The target, the iron donor protein CyaY from Buchnera aphidicola: MQMDNNQYHQLVDHVMLQIQNYLDFYINSHEIDCEIKYNMLIIEFKNKNQIIINKQEFLQEIWMATKDTGYHFQYKNQNWICKRTDINFWTIISQCCFLECNVPFYFNQKK

The starting design, a 66-residue minibinder: MKELIDFIFEAIIGILSGKLSQEEKEKIKEILEEYGIEVDEETVKDGKKFRMALTEKLYELEEALQ

Co-folded model of the target and the binder:
Amino acid sequence: MQMDNNQYHQLVDHVMLQIQNYLDFYINSHEIDCEIKYNMLIIEFKNKNQIIINKQEFLQEIWMATKDTGYHFQYKNQNWICKRTDINFWTIISQCCFLECNVPFYFNQKK
Amino acid sequence: MKELIDFIFEAIIGILSGKLSQEEKEKIKEILEEYGIEVDEETVKDGKKFRMALTEKLYELEEALQ
Repeated sequence: MQMDNNQYHQLVDHVMLQIQNYLDFYINSHEIDCEIKYNMLIIEFKNKNQIIINKQEFLQEIWMATKDTGYHFQYKNQNWICKRTDINFWTIISQCCFLECNVPFYFNQKK
Repeated sequence: MKELIDFIFEAIIGILSGKLSQEEKEKIKEILEEYGIEVDEETVKDGKKFRMALTEKLYELEEALQ
């Protein structure tokens, strides 16, 4: 489905706020800093590694940069799905955060 | 424009890896200069400053496409 620009930003802003809200809970336990700057969300872990998530409006994608690789996500069936692996965004970011902190993350925990 | 955005994104990943040599960082700087983007030598040497500078430039490029 092709989104207009307002829909795209609403969806991605919701994703970024969900991450920020979750990590605010974690800050006291794991020294994780989360900052939304410009059109990007920057996560900095205790070890100083970062994950950078940015909007790609013209492609209607979310891009994620990590120390190991980059990911590109498309919105499909109400989920952000990695173009390369078909794994959803929440699984990938949880795996990346686990690698940095060695504890599980549950960003999108719905019963 | 997309070529430059892709290059900056890949450069950010490389810097995040912590495995870029100083020569590779200087090559990135040279390529950015071909696009009219200057990053001073002190910024290139400090990986955190370099990532931040590239992140800001990526945002500026995305805004210019608006």

The site lies mostly on the target's β-strands and their connecting loops. It offers nonpolar side chains such as Met40, Ile42, Ile52 and Trp63, along with polar ones such as Lys37, Gln50, Asn54 and Gln56. The binder meets it with helix 1, which faces Trp63 and the stretch just beyond, and helix 4, which runs from Gln50 past Tyr38 to Phe58.

All structures and binding effects here are computed, and none has been measured. Each trial alters the best design so far, called the reference, and is compared with it. Substitutions are always in the binder.

Trial 1. Does changing Phe9 to Leu send binding up, down or nowhere?

Result: Down, and by a lot, in the prediction. Phe9, on helix 1, lies against the target's Trp63, Met64, Ala65, Gly70 and His72. Leucine is also hydrophobic, but branched where phenylalanine is flat, and may fit this surface poorly. The variant cannot be placed reliably on the target, so there are no new contacts to check that idea against.

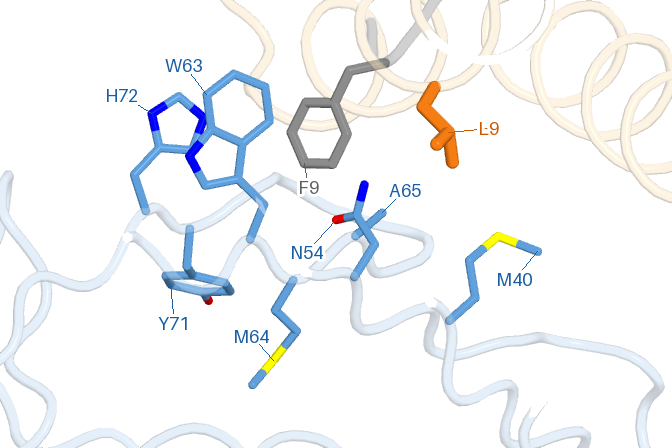
Phe9 to Leu near the target's Trp63, Ala65 and His72, with the old side chain in gray, the new one in orange and target residues in blue. Here and below, any dashes link polar atoms that lie close in one sampled model; the description keeps to bonds found in a majority of the models.

Trial 2. If only improvements are kept, does Phe9 to Tyr with Glu56 to Phe qualify?

Result: It doesn't; predicted binding falls sharply. Tyrosine adds a hydroxyl to the ring beside the target's Trp63, while on helix 4 a bulky ring replaces the glutamate touching the target's Tyr38. Again no trustworthy arrangement of the complex emerges, and the blame cannot be divided between the substitutions.

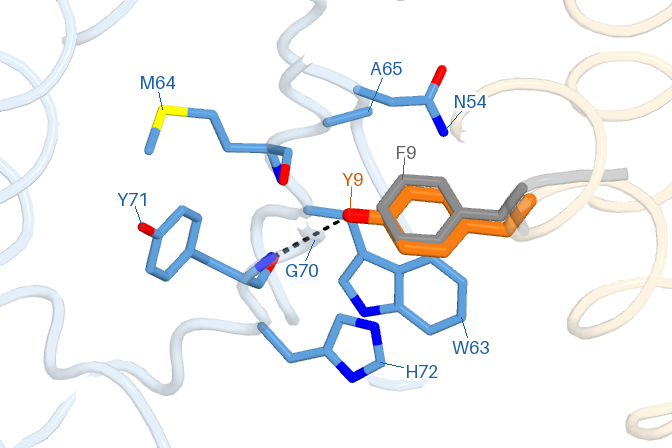
Phe9 to Tyr, with the target's Trp63, Ala65, Gly70 and His72.

Trial 3. Is Thr55 to Met beneficial, detrimental or neutral?

Result: Beneficial, with a large predicted gain. From the middle of helix 4, threonine reaches only the target's Met40. Methionine extends to Tyr38, Ile42 and Ile52 as well, and its long, flexible, nonpolar chain probably fills a hydrophobic patch that threonine left open. Elsewhere, binder Glu62 gains a hydrogen bond to the target's Asn54, while binder Lys48 loses its salt bridge to Glu44. The Met55 design becomes the reference.

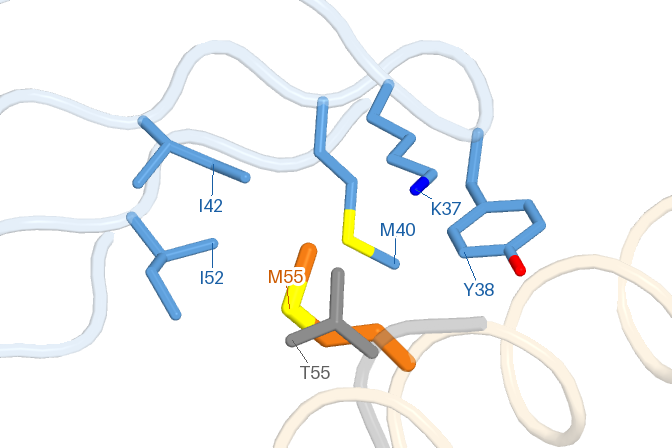
Thr55 to Met among the target's Tyr38, Met40, Ile42 and Ile52.

Trial 4. What is the effect of Arg51 to Ala?

Result: Negative, and strongly so in the model. Arg51, a turn before Met55, hydrogen bonds to the target's Gln50 and leans on Ile52. Alanine loses the bond and only grazes Ile52, and binder Met55 slips away from the target's Tyr38 and Ile42. A larger side chain here may both cover Ile52 and help keep Met55 seated.

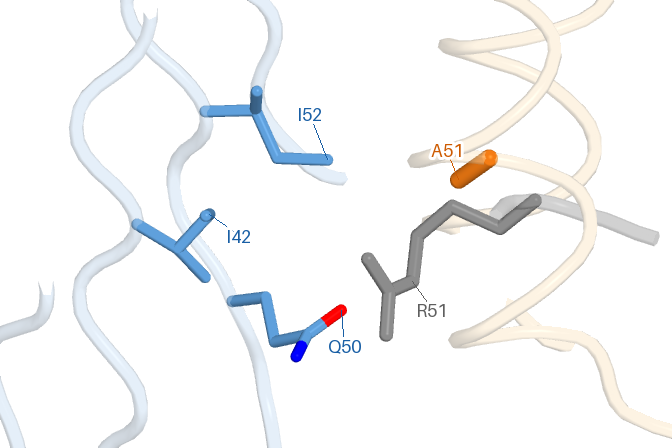
Arg51 to Ala beside the target's Ile42, Gln50 and Ile52.

Trial 5. What is the net effect of changing Glu62 to His?

Result: A net loss in predicted binding. Late in helix 4, Glu62 hydrogen bonds to the target's Asn54 and Gln56. Histidine keeps only the bond to Gln56, and binder Phe9 loses touch with the target's His72. The rigid ring may sit less comfortably between these amides than a flexible side chain does.

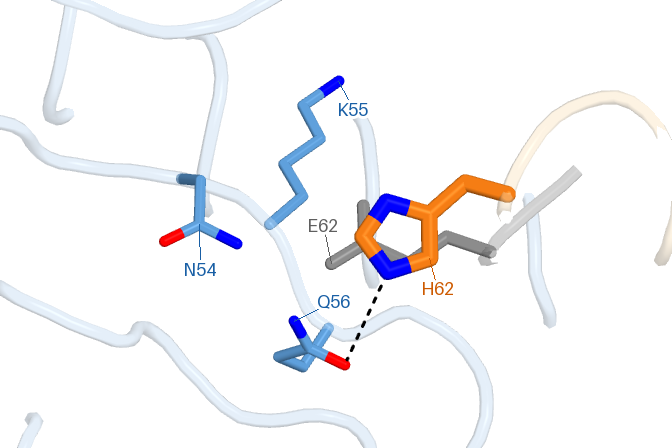
Glu62 to His, with the target's Asn54, Lys55 and Gln56.

Trial 6. Up, down or flat: where does Glu62 to Leu with Leu65 to Ala take binding?

Result: Down steeply, as modelled. Leu62 touches the target's Asn54 but cannot form glutamate's hydrogen bonds. Near the end of helix 4, Ala65 still meets the target's Phe58, with less surface to offer than leucine. Binder Ile5 also leaves the target's Trp63. Either substitution, or the combination, could be responsible.

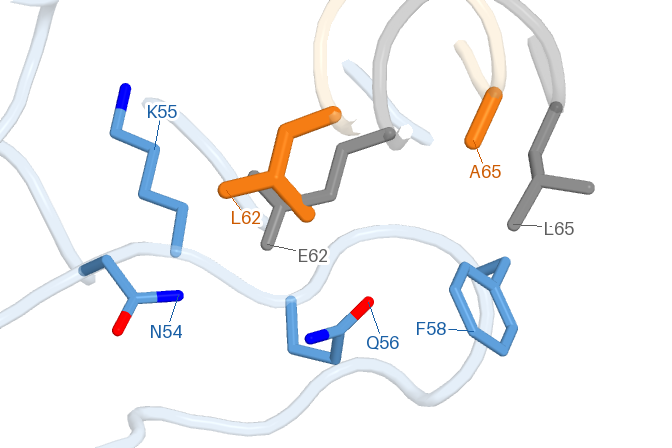
Glu62 to Leu and Leu65 to Ala near the target's Asn54, Gln56 and Phe58.

Trial 7. Does Ile13 to Val with Met55 to Lys earn a place as an improvement?

Result: It doesn't; computed binding is much weaker. On helix 1, the shorter Val13 keeps the target's Ala65 and Thr69 but loses Gly70. Lys55 still lies along Met40, Ile42 and Ile52 and hydrogen bonds to Gln50, but gives up Tyr38. Bringing a charge to a hydrophobic patch is a plausible cost, though the valine may contribute too.

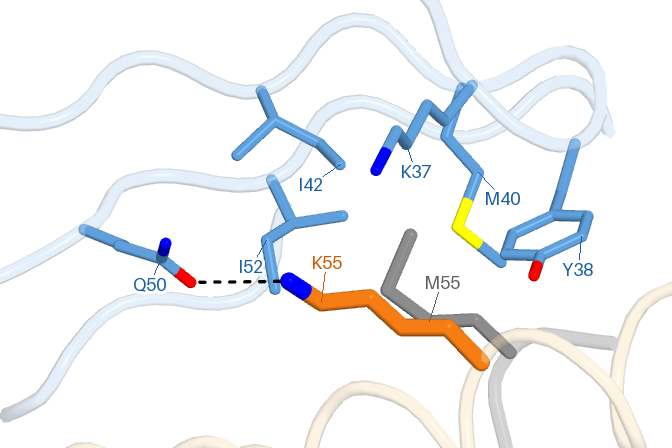
Met55 to Lys, with the target's Tyr38, Met40, Ile42, Gln50 and Ile52.

Trial 8. Which label fits Glu56 to Met: beneficial, detrimental or neutral?

Result: Neutral, according to the prediction. Methionine rests against the target's Tyr38 just as glutamate does, and finds no other partner. The negative charge seems to matter little here, and the reference keeps Glu56.

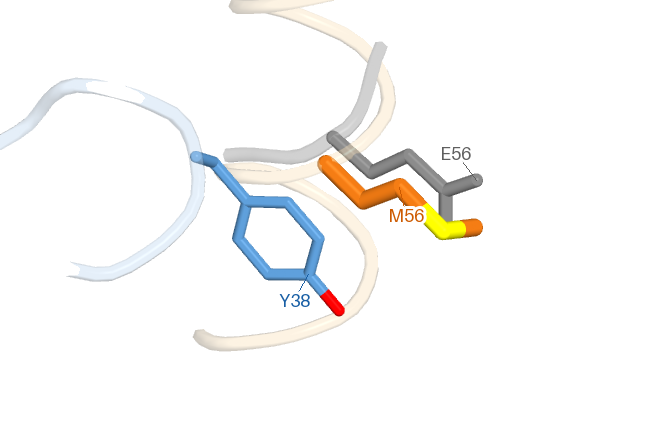
Glu56 to Met next to the target's Tyr38.

Trial 9. What verdict sums up the effect of Phe9 to Gln?

Result: Positive; binding is predicted to improve. Of the phenylalanine's partners, glutamine keeps only the target's Trp63. Its neighbours on helix 1 rearrange, however: Ile12 and Ile13 now meet Trp63, and Ile5 moves from Trp63 to Phe58. A slim, unbranched side chain may let the helix settle differently around the tryptophan. Why leucine fared so badly, before Met55 was present, remains unclear. Gln9 joins Met55 in the reference.

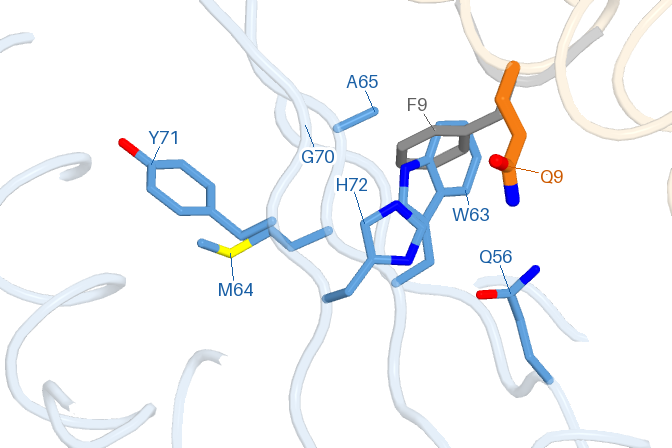
Phe9 to Gln, with the target's Gln56, Trp63, Ala65 and His72.

Trial 10. On balance, what comes of Glu56 to Thr with Leu58 to Tyr?

Result: A large net loss in modelled binding. In this reference Glu56 hydrogen bonds to the target's Tyr38, whereas threonine makes no lasting contact. Leu58, also on helix 4, nestles against the target's Met40 and Trp63; tyrosine trades both for a hydrogen bond to Gln56. Since position 56 tolerated methionine, the lost hydrophobic contact at 58 is the likelier cause, but neither substitution is tested alone.

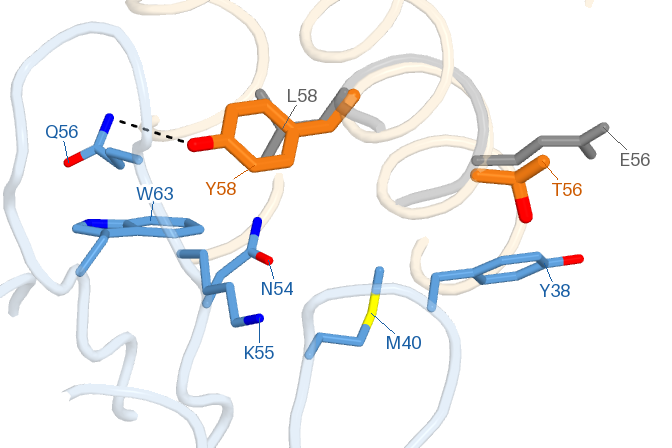
Leu58 to Tyr and Glu56 to Thr, with the target's Tyr38, Met40, Gln56 and Trp63.

Trial 11. With Tyr59 to Asn, does binding go up, go down or stay flat?

Result: Down, the model predicts. From helix 4, Tyr59 covers the target's loop residues Tyr38 and Asn39. The smaller asparagine leaves them and hydrogen bonds to Asn54, while binder Ile5 and Ile13 lose the target's Phe58 and Ala65, respectively. The new bond apparently cannot make up for the broad surface of a ring.

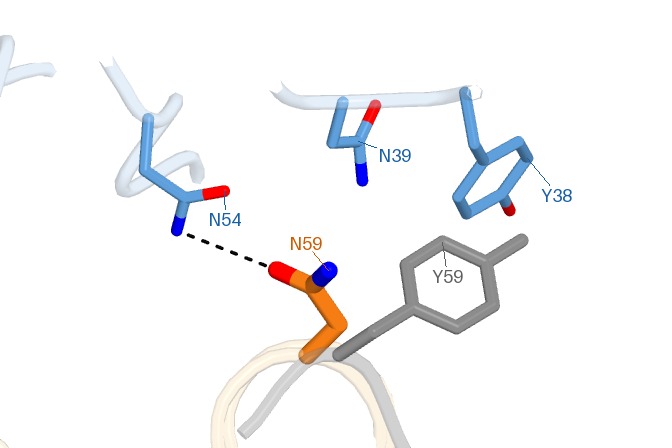
Tyr59 to Asn near the target's Tyr38, Asn39 and Asn54.

Trial 12. Does Gln9 to Lys make the cut as an improvement?

Result: It doesn't; expected binding goes down. Lysine stays against the target's Trp63 and adds a hydrogen bond to Gln56, but binder Ile5 loses Phe58. The added length or charge may disturb the helix 1 arrangement that glutamine allows.

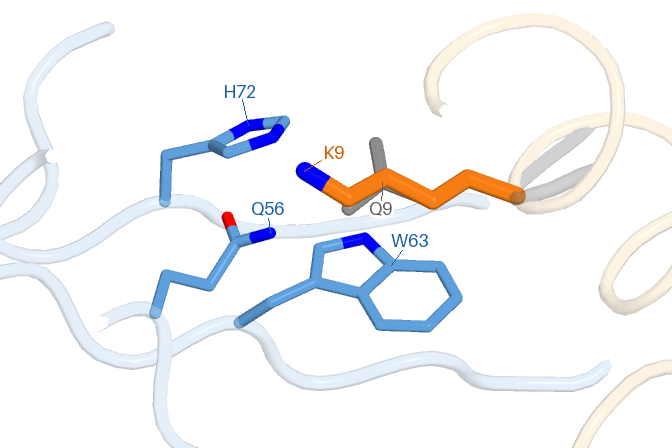
Gln9 to Lys, with the target's Gln56, Trp63 and His72.

Trial 13. Beneficial, detrimental or neutral: how does Arg51 to Leu with Met52 to Asp rate?

Result: Beneficial, in the computed comparison. Leu51 gives up the hydrogen bond to the target's Gln50 but, unlike alanine, stays in firm contact with Ile52. Next along helix 4, Met52 simply touched the target's Lys37 and Tyr38. Aspartate forms a salt bridge with Lys37 and a hydrogen bond to Tyr38, as binder Glu56 loses its own bond to that tyrosine. Both substitutions suit their surroundings, but their shares of the gain are unknown. Both pass into the reference.

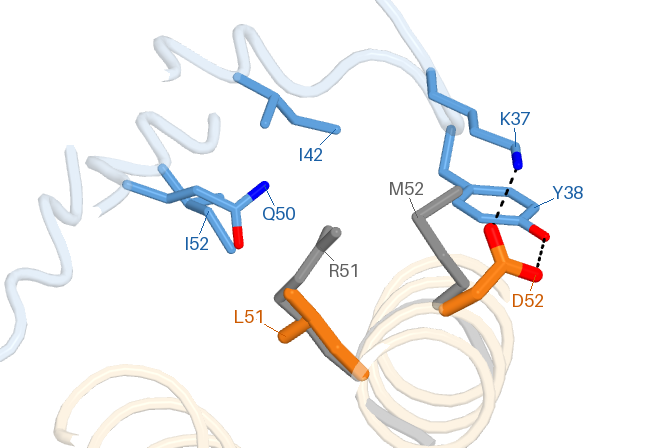
Met52 to Asp and Arg51 to Leu beside the target's Lys37, Tyr38, Gln50 and Ile52.

Trial 14. What does Glu62 to Leu do on its own?

Result: Neutral; predicted binding is about the same. The hydrogen bonds to the target's Asn54 and Gln56 disappear, and leucine lies against Phe58 instead, perhaps an even trade. This casts suspicion on Ala65 in trial 6, although the reference has changed since then. Glu62 stays.

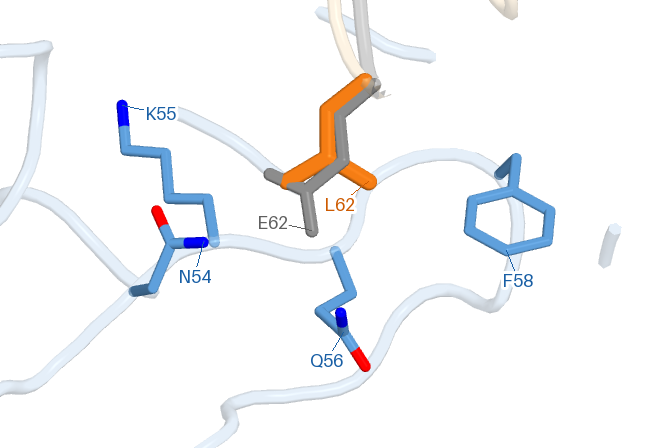
Glu62 to Leu, with the target's Asn54, Gln56 and Phe58.

Trial 15. What is the net effect of Glu56 to Gly?

Result: No net effect is predicted. With no side chain, glycine only brushes the target's Tyr38, where glutamate rested against it. Together with the methionine result, this suggests that position 56 contributes little to the interface. The reference is unchanged.

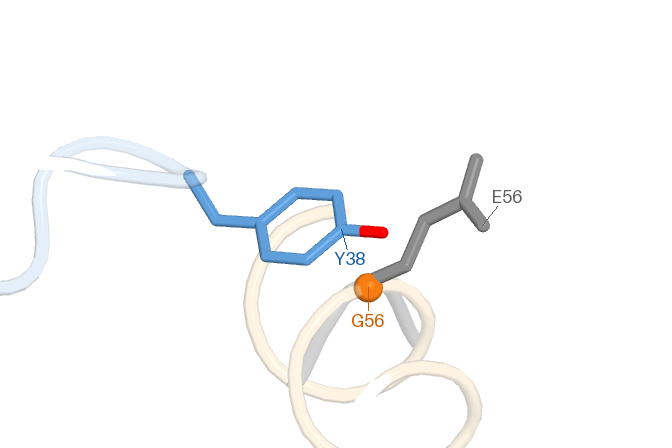
Glu56 to Gly next to the target's Tyr38.

Trial 16. Is binding up, down or flat after Met55 to Tyr?

Result: Down, by the model's estimate. Tyrosine reaches the same patch of Tyr38, Met40, Ile42 and Ile52 on the target and adds a hydrogen bond to Gln50. Yet helix 1 loses ground, with Ile5, Ile13 and Leu16 parting from the target's Phe58, Ala65 and Ile52, respectively. The bulky, rigid ring may shift the whole binder where methionine bends to fit.

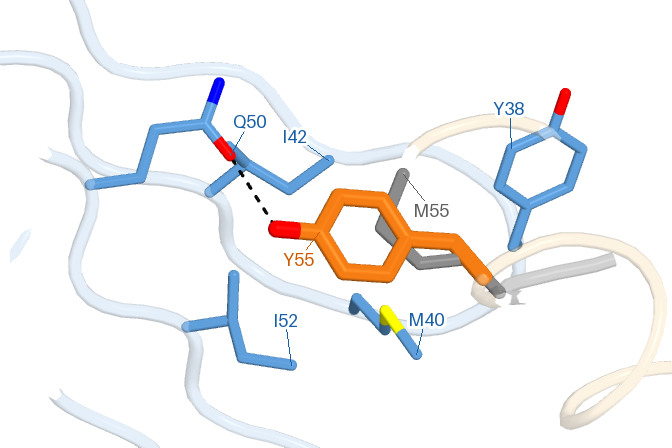
Met55 to Tyr among the target's Tyr38, Met40, Ile42, Gln50 and Ile52.

The best design overall comes from trial 13 and carries Phe9 to Gln, Arg51 to Leu, Met52 to Asp and Thr55 to Met. It is predicted to bind far better than the starting design, with a confidently modelled interface.

Its sequence: MKELIDFIQEAIIGILSGKLSQEEKEKIKEILEEYGIEVDEETVKDGKKFLDALMEKLYELEEALQ

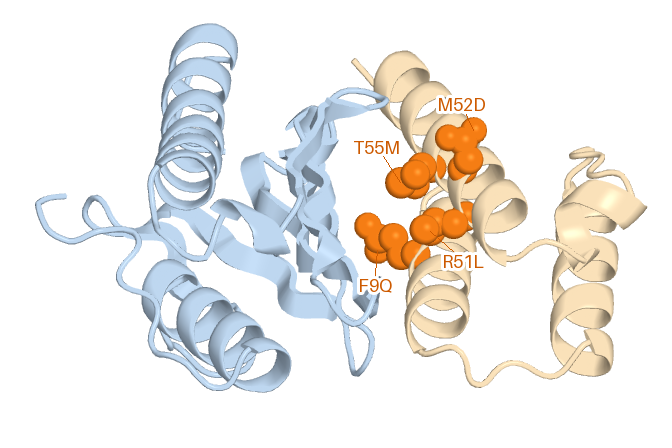
The final complex, with the target in pale blue, the binder in pale orange and the side chains that differ from the start as orange spheres.

For this target, the predictions favor a well-fitted hydrophobic centre on helix 4. Binder position 55 does best with a long, flexible, nonpolar methionine over the target's Tyr38, Met40, Ile42 and Ile52. Around it, they favor enough bulk at 51 to cover the target's Ile52 and a tyrosine at 59 against Tyr38 and Asn39. Leu51 does well paired with Asp52, whose charge complements the target's Lys37. Leu58 and Leu65 look worth keeping, though each was changed only as part of a pair.

On helix 1, the predictions favor neutral, slender glutamine at 9, with Ile12 and Ile13 joining it against the target's Trp63. There is more freedom on helix 4 at 56, which accepts glutamate, methionine or glycine, and at 62, which accepts glutamate or leucine.

The modelled results argue against leucine or lysine at 9, alanine at 51, a short or bulky side chain at 55 (and probably a charged one), asparagine at 59 and histidine at 62. They also warn against chasing hydrogen bonds: Lys9, Tyr55 and Asn59 each gain one, disturb nonpolar contacts elsewhere and are predicted to bind less well.